Biochemist: The target is UPF0125 protein HAPS_0712, from Gammaproteobacteria: MVSDTQKIVVEVIYAYPEKYFYKKMELDNPLSIQNVILQSGVLQKHTEIDLRENKVGVFSRPAKLTDMVENGDRIEIYRPLIADPKEIRRKRAEEQKK

The starting nanobody, numbered sequentially along the chain, is: DVQLVESGGGLVQAGGSLGLSCAASGTSISSGLAGWYRQAPGKQREMVATSITEDRTSYADSAKGRFTISRDNAKNTVYLQMNSLKPEDTAVYYCNYLRLGAYYGDGNYWGQGTQVTVSS

Modelled complex:
């Protein structure tokens, strides 16, 4: 799609309870949102993130992990909505994880 | 309820300056991430400046050296000083606040925008 030499600049943000993960990235080519998240290092730093559970958006709009980023996009990783941490832990035990 | 209200937009000649303000109510921005974004006709919204912490900021390449984001925690307000304005800076400018621990649909707040028009 984009066939020029201009870099694609995106942001990856994850707002956890006490701090923000923030990384501005310059890409030579468009990548999927999933690949941008992987290359940002956020998953290595925050092992609690599970892209099957954590919602992802671009400028507060829902986004698919397969969508291709555009210059200026801000990728936002949100915490899962948790009303009761004990209940969430129980549900995950029931869901057979591994 | 959380509200962000932008002000300071208007018509300015190329080379001129404008100062934008974003007053927040219903939440404190002192510990949160705040930023300015803009959207020109026919283009996607893009980052202009982000204040990640009081001491950590990030700017778009198009804004570096010309724009300065700052905040005044006592006034619960975020500012964008825009100097050396160009016609390409013409856009609606939006203030954003992203709360610590935000959930999808809760904690990411936007203002209604303020128009900046730079005439050649």
């Amino acid at each position: 799609m984009v066939s020029d030499t201009q870099k694609i600049v995106v942001e990856v943000i994850y707002a956890y309870p006490e701090k923000y993960f923030y990384k501005k990235m310059e890409l030579d080519n468009p990548l999927s949102i999933q690949n941008v998240i992987l290359q940002s290092g956020v998953l290595q730093k925050h092992t609690e993130i599970d892209l099957r559970e954590n919602k992802v958006g671009v400028f507060s709009r829902p986004a698919k992990l397969t969508d291709m980023v555009e210059n200026g996009d801000r990728i936002e990783i949100y915490r899962p909505l948790i009303a009761d941490p004990k209940e969430i832990r129980r549900k995950r035990a029931e869901e057979q994880k591994k | 309820d959380v509200q962000l209200v932008e002000s300071g937009g208007g018509l300015v000649q190329a080379g001129g300056s404008l100062g934008l303000s974003c007053a927040a109510s219903g939440t404190s921005i002192s510990s949160g991430l705040a930023g300015w974004y803009r959207q020109a006709p026919g283009k996607q919204r893009e980052m202009v400046a982000t204040s990640i912490t009081e001491d950590r900021t990030s700017y778009a390449d198009s804004a570096k050296g010309r724009f300065t984001i700052s905040r005044d925690n006592a006034k619960n307000t975020v500012y964008l000083q825009m100097n050396s304005l160009k016609p390409e800076d013409t856009a609606v400018y939006y203030c954003n606040y992203l709360r610590l621990g935000a959930y999808y649909g809760d904690g990411n707040y936007w203002g209604q925008g303020t128009q900046v028009t730079v005439s050649s």

Structural biologist: All structures and binding outcomes here are computed predictions, not measurements.

Biochemist: Would the G32W+Y103R+Y104P mutant be a stronger or a weaker candidate than the starting design?

Structural biologist: Stronger, by prediction, so it becomes the best design so far. In CDR3, Y104 lies against target K55, P62 and Y78; proline trades P62 for L81 and may stiffen the loop. Y103 rests on target R79, P80 and L81, whereas arginine packs on R79, despite their like charges, and hydrogen-bonds to the P80 backbone. CDR1 position 32 only grazes target Y20 either way. No single replacement can take the credit.

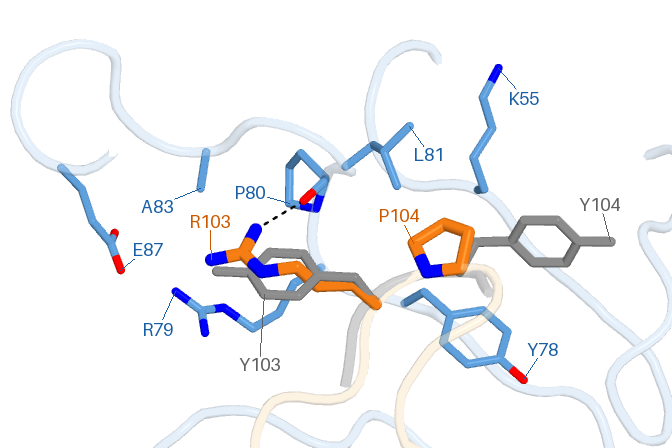
Y103R and Y104P near target K55, Y78 and R79 to L81, with old side chains gray, new ones orange and target residues blue. Throughout, dashed lines are the polar contacts of just the one model drawn; the text follows the consensus of the predictions, so the two can differ.

Biochemist: Should I52F be avoided on that background?

Structural biologist: No, it boosts predicted binding and is carried forward. In CDR2, isoleucine touches only target Y22, while phenylalanine reaches Y20 too. An aromatic ring against both tyrosines apparently outweighs the hydrogen bonds lost from binder L33 to target Y20 and binder T50 to target E11.

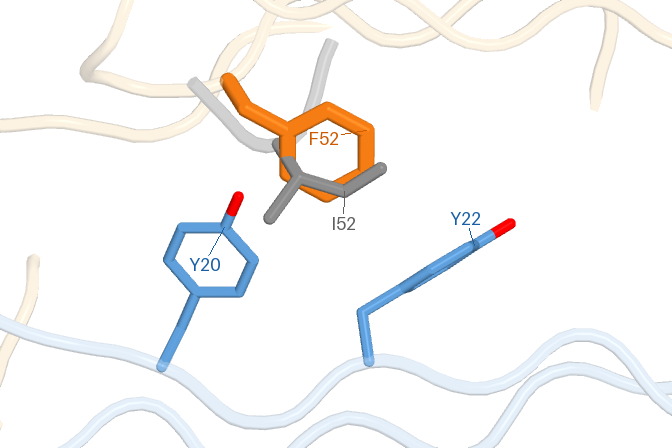
I52F beside target Y20 and Y22.

Biochemist: Is binding gained or reduced with R56K+L98R?

Structural biologist: Sharply reduced in the prediction, against the best design so far, and no reliable pose emerges. CDR2's R56 only skims the target, but CDR3's L98 sits on target I13 and A15. A charge probably suits that nonpolar patch poorly, though the two replacements aren't separated.

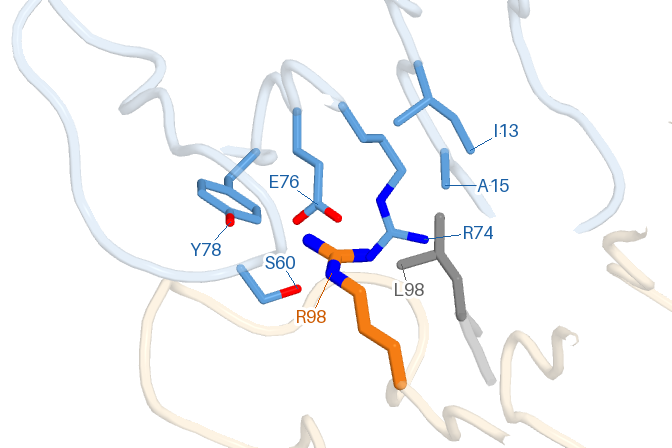
L98R with target I13, A15, R74, E76 and Y78.

Biochemist: What happens to binding with L100Q?

Structural biologist: It likely falls a long way. This CDR3 leucine lies along target E18, K19 and Y20, while glutamine rests only on P17. A polar amide seems a poor substitute against the tyrosine ring and the carbon stretches of those charged side chains.

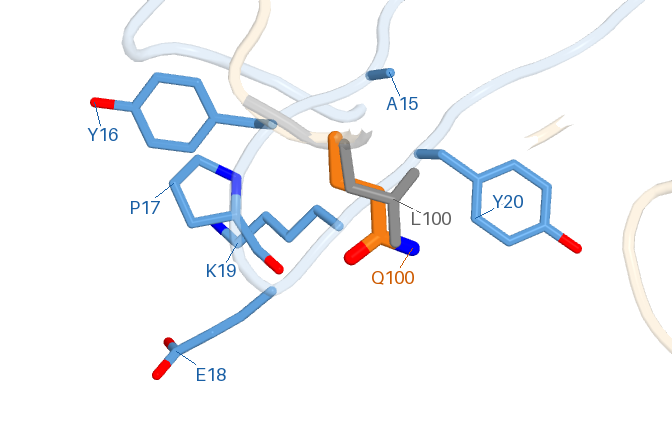
L100Q beside target P17, E18, K19 and Y20.

Biochemist: Would P104R make a stronger or a weaker candidate?

Structural biologist: Much weaker, the prediction suggests. The proline nestles against target K55, Y78 and L81; arginine leaves K55 and hardly reaches the other two. Losing the rigid ring and putting a positive charge near a lysine could both hurt.

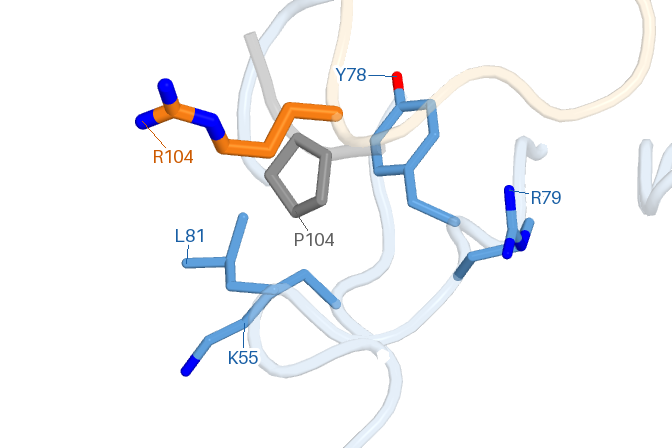
P104R with target K55, Y78, R79 and L81.

Biochemist: Should L98Y be avoided?

Structural biologist: Yes, predicted binding drops. Tyrosine keeps leucine's contacts with target I13 and A15 and adds E76 and Y78, but binder L33 comes off I13. The larger ring may crowd its neighbour, so touching more of the target needn't help.

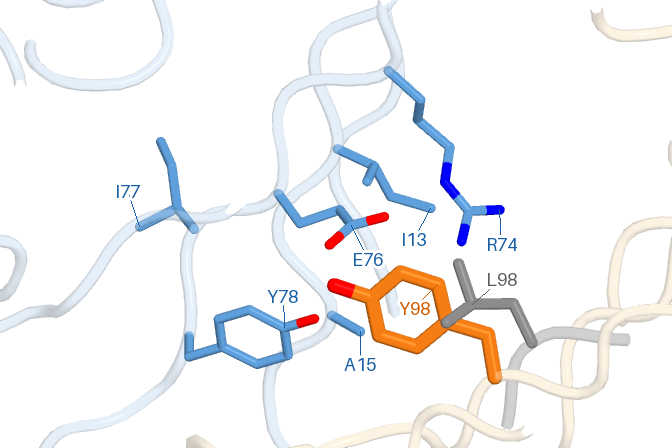
L98Y among target I13, A15, E76 and Y78.

Biochemist: Is binding gained or reduced with R99A+G101I+N108A?

Structural biologist: Greatly reduced, as modelled. Within CDR3, R99 has little contact to lose, but G101 makes backbone hydrogen bonds with target A15 and Y16, and N108 hydrogen-bonds to target R74, E76 and Y78. None of the new residues holds a lasting contact, and the nanobody shifts. Either lost set of bonds might explain it.

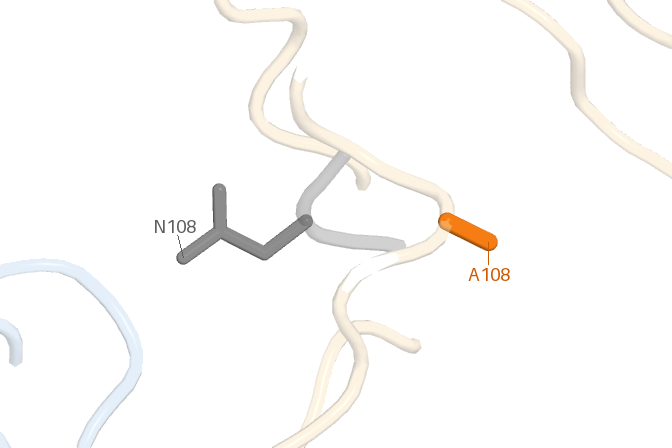
N108A, with the old binder laid onto the new pose and no target residue close enough to draw.

Biochemist: What happens to binding with R56V+A102M?

Structural biologist: It is expected to plunge, and the model finds no convincing pose. CDR3's A102 rests on target Y78 and pairs backbones with R79. Methionine may be too long for that close approach, but the replacement at 56 could also be responsible.

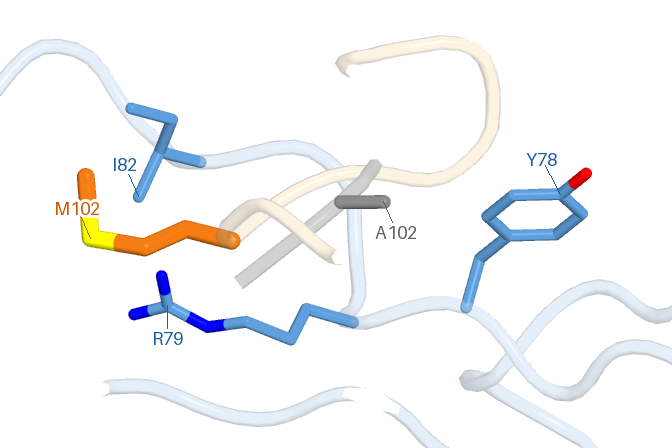
A102M laid onto the earlier design's pose, near target Y78, R79 and I82.

Biochemist: Would L33S+S58I+G101W be stronger or weaker?

Structural biologist: Far weaker, by prediction. CDR1's L33 covers target I13 and Y20, whereas serine merely brushes A15. In CDR2, isoleucine at 58 meets target Y22 more fully than serine does. Tryptophan at 101 leans on target Y16 and P17 without glycine's backbone bonds, and the pose moves. The new packing seemingly can't repay the losses.

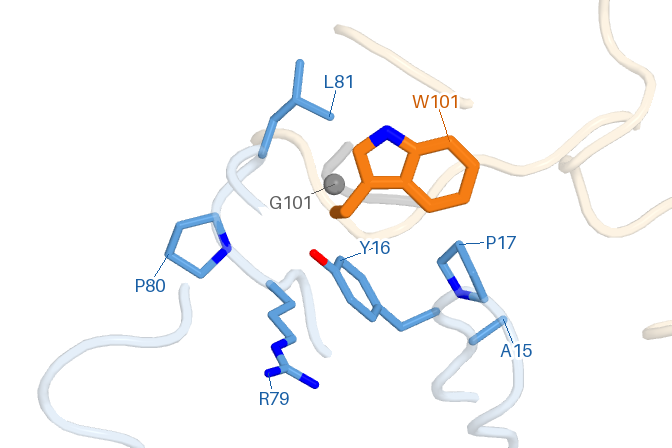
G101W near target A15, Y16 and P17, with the old binder laid onto the new pose.

Biochemist: Should G101D be avoided?

Structural biologist: Yes, modelled binding drops steeply. Aspartate lies against target R79, the backbone bonds to A15 and Y16 vanish, and the nanobody repositions. This lone replacement suggests the loop needs glycine's small size or backbone freedom.

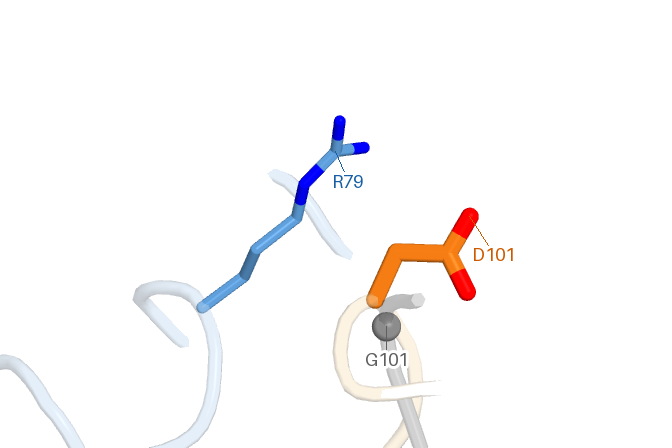
G101D beside target R79, with the old binder laid onto the new pose.

Biochemist: Is binding gained or reduced with G101V+R103S?

Structural biologist: Heavily reduced, in the prediction. Valine also forfeits the bonds to target A15 and Y16, while serine gives up arginine's hold on target R79, P80 and I82. Both only graze the target in a displaced pose. Losing glycine may be enough, though serine could contribute.

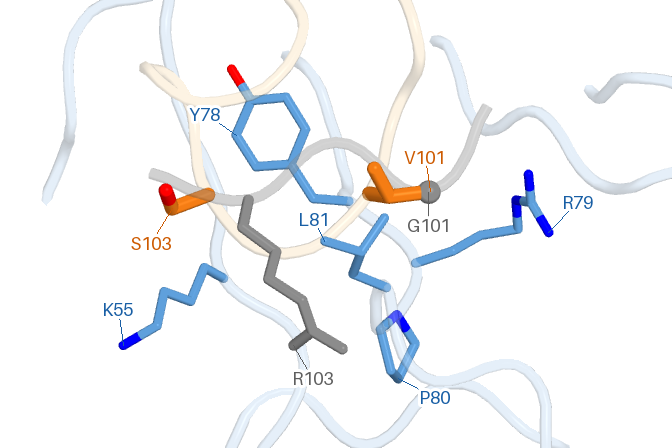
G101V and R103S near target K55, Y78 and R79, with the old binder laid onto the new pose.

Biochemist: What happens to binding with T50S+R56L+L100I?

Structural biologist: It likely goes far down, with no dependable pose to inspect. CDR2's T50 and R56 touch the target only lightly, so disturbing L100's fit along target E18 to Y20 is a suspect, but the cause remains unresolved.

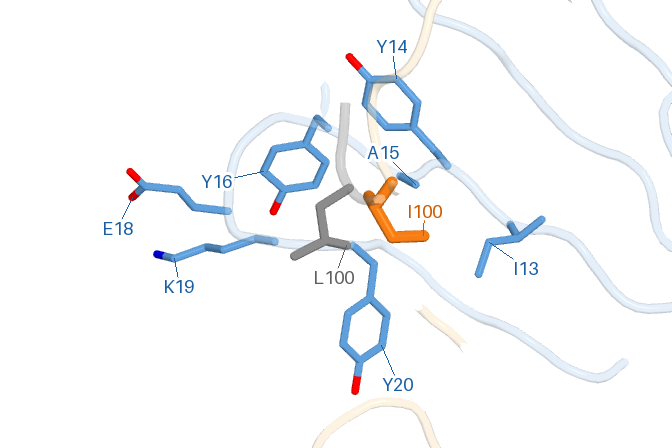
L100I laid onto the earlier design's pose, beside target E18, K19 and Y20.

Biochemist: Would R103F be stronger or weaker?

Structural biologist: Neither; it is predicted to be about equivalent, so R103 stays. Phenylalanine keeps the packing on target R79 and I82, shedding both the hydrogen bond to P80 and the like-charge pairing with R79. Binder D106 also gains a salt bridge to target R92. These effects may cancel, and a charge at 103 looks optional.

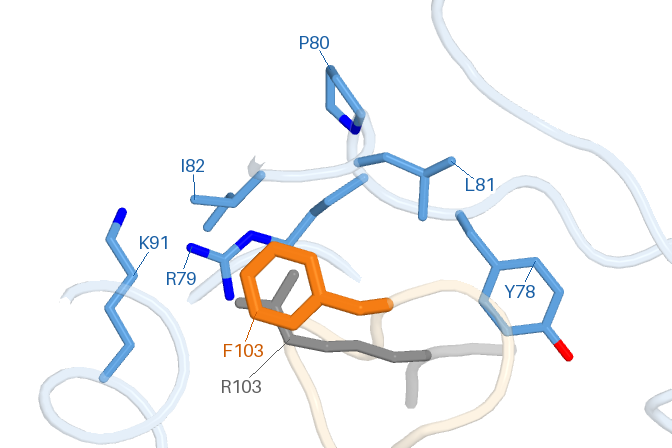
R103F with target R79, P80, L81 and I82.

Biochemist: Should L33I+S58D be avoided?

Structural biologist: No, predicted binding improves, making this the best design so far. Isoleucine preserves leucine's contacts with target I13 and Y20. Where serine scarcely reaches target Y22, aspartate hydrogen-bonds to it and forms a salt bridge with K24. That charge match is a plausible explanation, although neither replacement is tested alone.

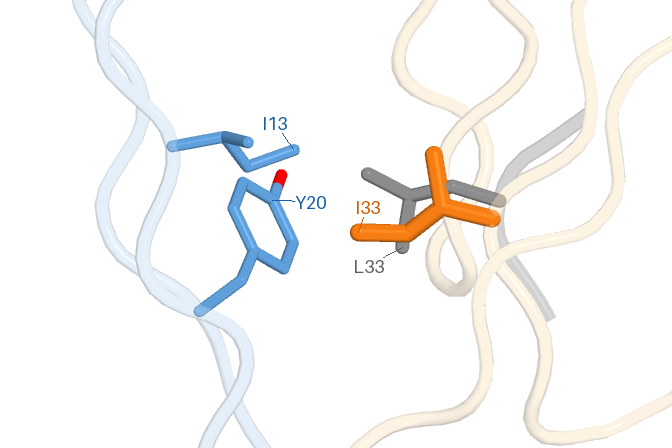
L33I against target I13 and Y20.

Biochemist: Is binding gained or reduced on adding R103P+N108D?

Structural biologist: Much reduced, by prediction. Proline loses arginine's grip on target R79, P80 and I82. Aspartate bonds to target S60 and forms a salt bridge with R74, but sits near negative E76 and loses asparagine's bonds to E76 and Y78. Unlike an amide, its carboxylate cannot donate hydrogen bonds. Either replacement could be at fault.

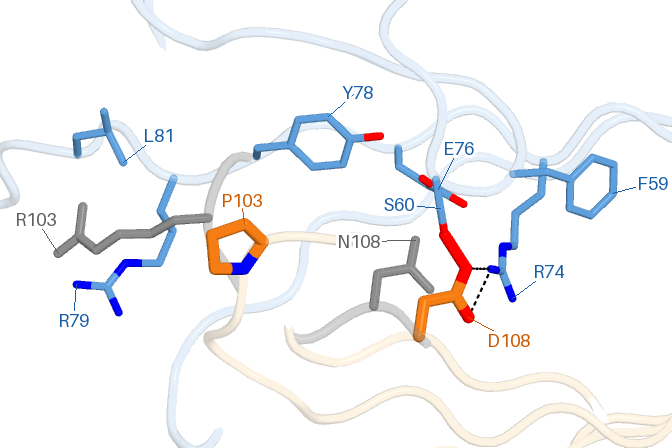
N108D and R103P with target S60, R74, E76, Y78 and R79.

Biochemist: What happens to binding with G101I alone?

Structural biologist: It likely drops a great deal. Isoleucine settles on target R79 and L81, abandoning the backbone bonds to A15 and Y16. Binder L98 also leaves target A15, and binder L100 leaves target K19, so the disruption seems to spread along the loop.

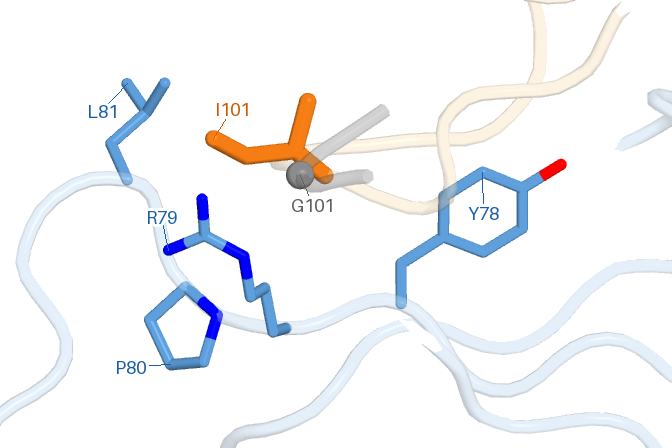
G101I near target R79 and L81, with the old binder laid onto the new pose.

Biochemist: Would R56Q+L100I+P104N be stronger or weaker?

Structural biologist: Far weaker, as modelled. In the best design so far, R56 hydrogen-bonds to target Y20; glutamine hardly touches it, and binder E54 lets go of Y20 too. Isoleucine retains leucine's partners. Asparagine at 104 gains a backbone bond to target R79 but loses K55 and Y78. The losses around both target tyrosines may add up.

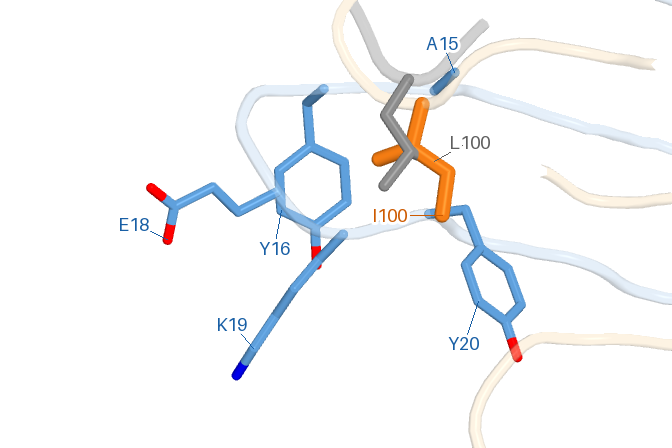
L100I alongside target E18, K19 and Y20.

Biochemist: Should I33T+G101A be avoided?

Structural biologist: Yes, predicted binding collapses, leaving no trustworthy pose. Threonine brings a hydroxyl to the position covering target I13 and Y20, and alanine adds a methyl where glycine meets the target backbone. Even that may be too much, though the pair can't establish it.

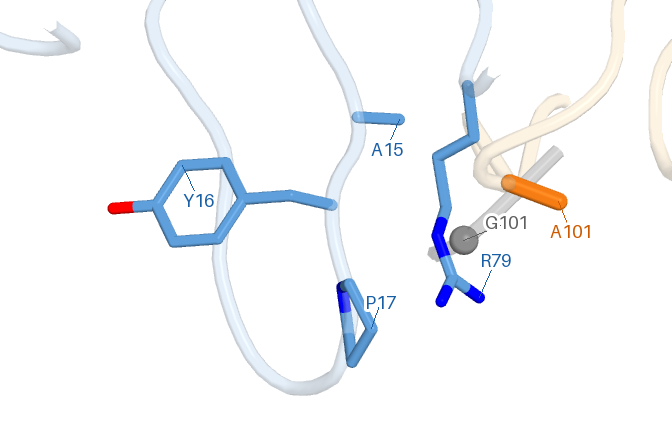
G101A laid onto the earlier design's pose, near target A15, Y16 and P17.

Biochemist: Is binding gained or reduced with L100I alone?

Structural biologist: Reduced in the prediction, though less than with R56Q+L100I+P104N. Isoleucine still lies along target E18, K19 and Y20 and adds P17, so the contacts don't explain the drop. Branching nearer the backbone may suit the loop less well.

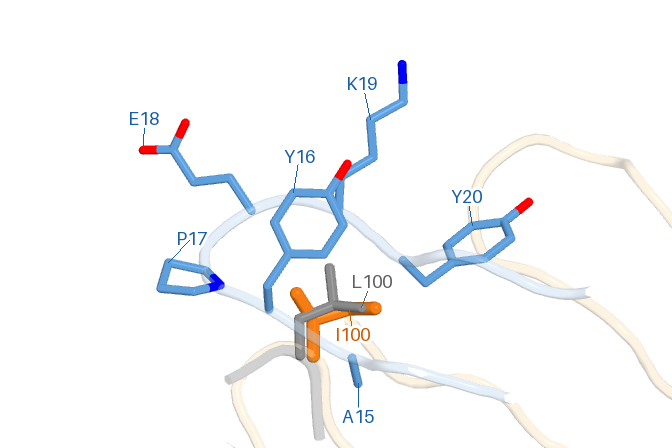
L100I with target P17, E18, K19 and Y20.

Biochemist: Which design is best overall?

Structural biologist: The one carrying G32W+L33I+I52F+S58D+Y103R+Y104P, which has a confidently modelled interface and is predicted to bind far better than the start.

Its sequence is: DVQLVESGGGLVQAGGSLGLSCAASGTSISSWIAGWYRQAPGKQREMVATSFTEDRTDYADSAKGRFTISRDNAKNTVYLQMNSLKPEDTAVYYCNYLRLGARPGDGNYWGQGTQVTVSS

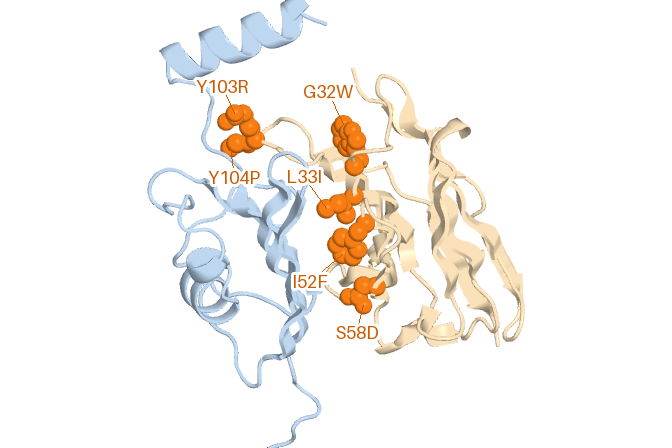
The whole final complex, with the target pale blue, the binder pale orange and side chains that differ from the start as orange spheres.

Biochemist: What does this target want from a binder?

Structural biologist: The predictions favor a closely fitting CDR3: glycine at 101 against the target's A15 and Y16 backbone, leucine at 98 on target I13 and A15, and leucine at 100 along target E18 to Y20. Proline at 104 suits target K55, Y78 and L81, while 103 accepts arginine or phenylalanine against target R79. A102 and N108 look worth keeping, though they are only changed in combinations.

Outside that loop, they favor phenylalanine at 52 against target Y20 and Y22 and, less certainly, an aliphatic residue at 33 on target I13 and aspartate at 58 facing target K24. Framework Y37, R45 and W110 pack against target F59 but are never varied.

They argue against any of the tested substitutes for G101, tyrosine at 98, glutamine or isoleucine at 100, and arginine at 104. Extra contacts appear to count for little when they cost CDR3 its fit.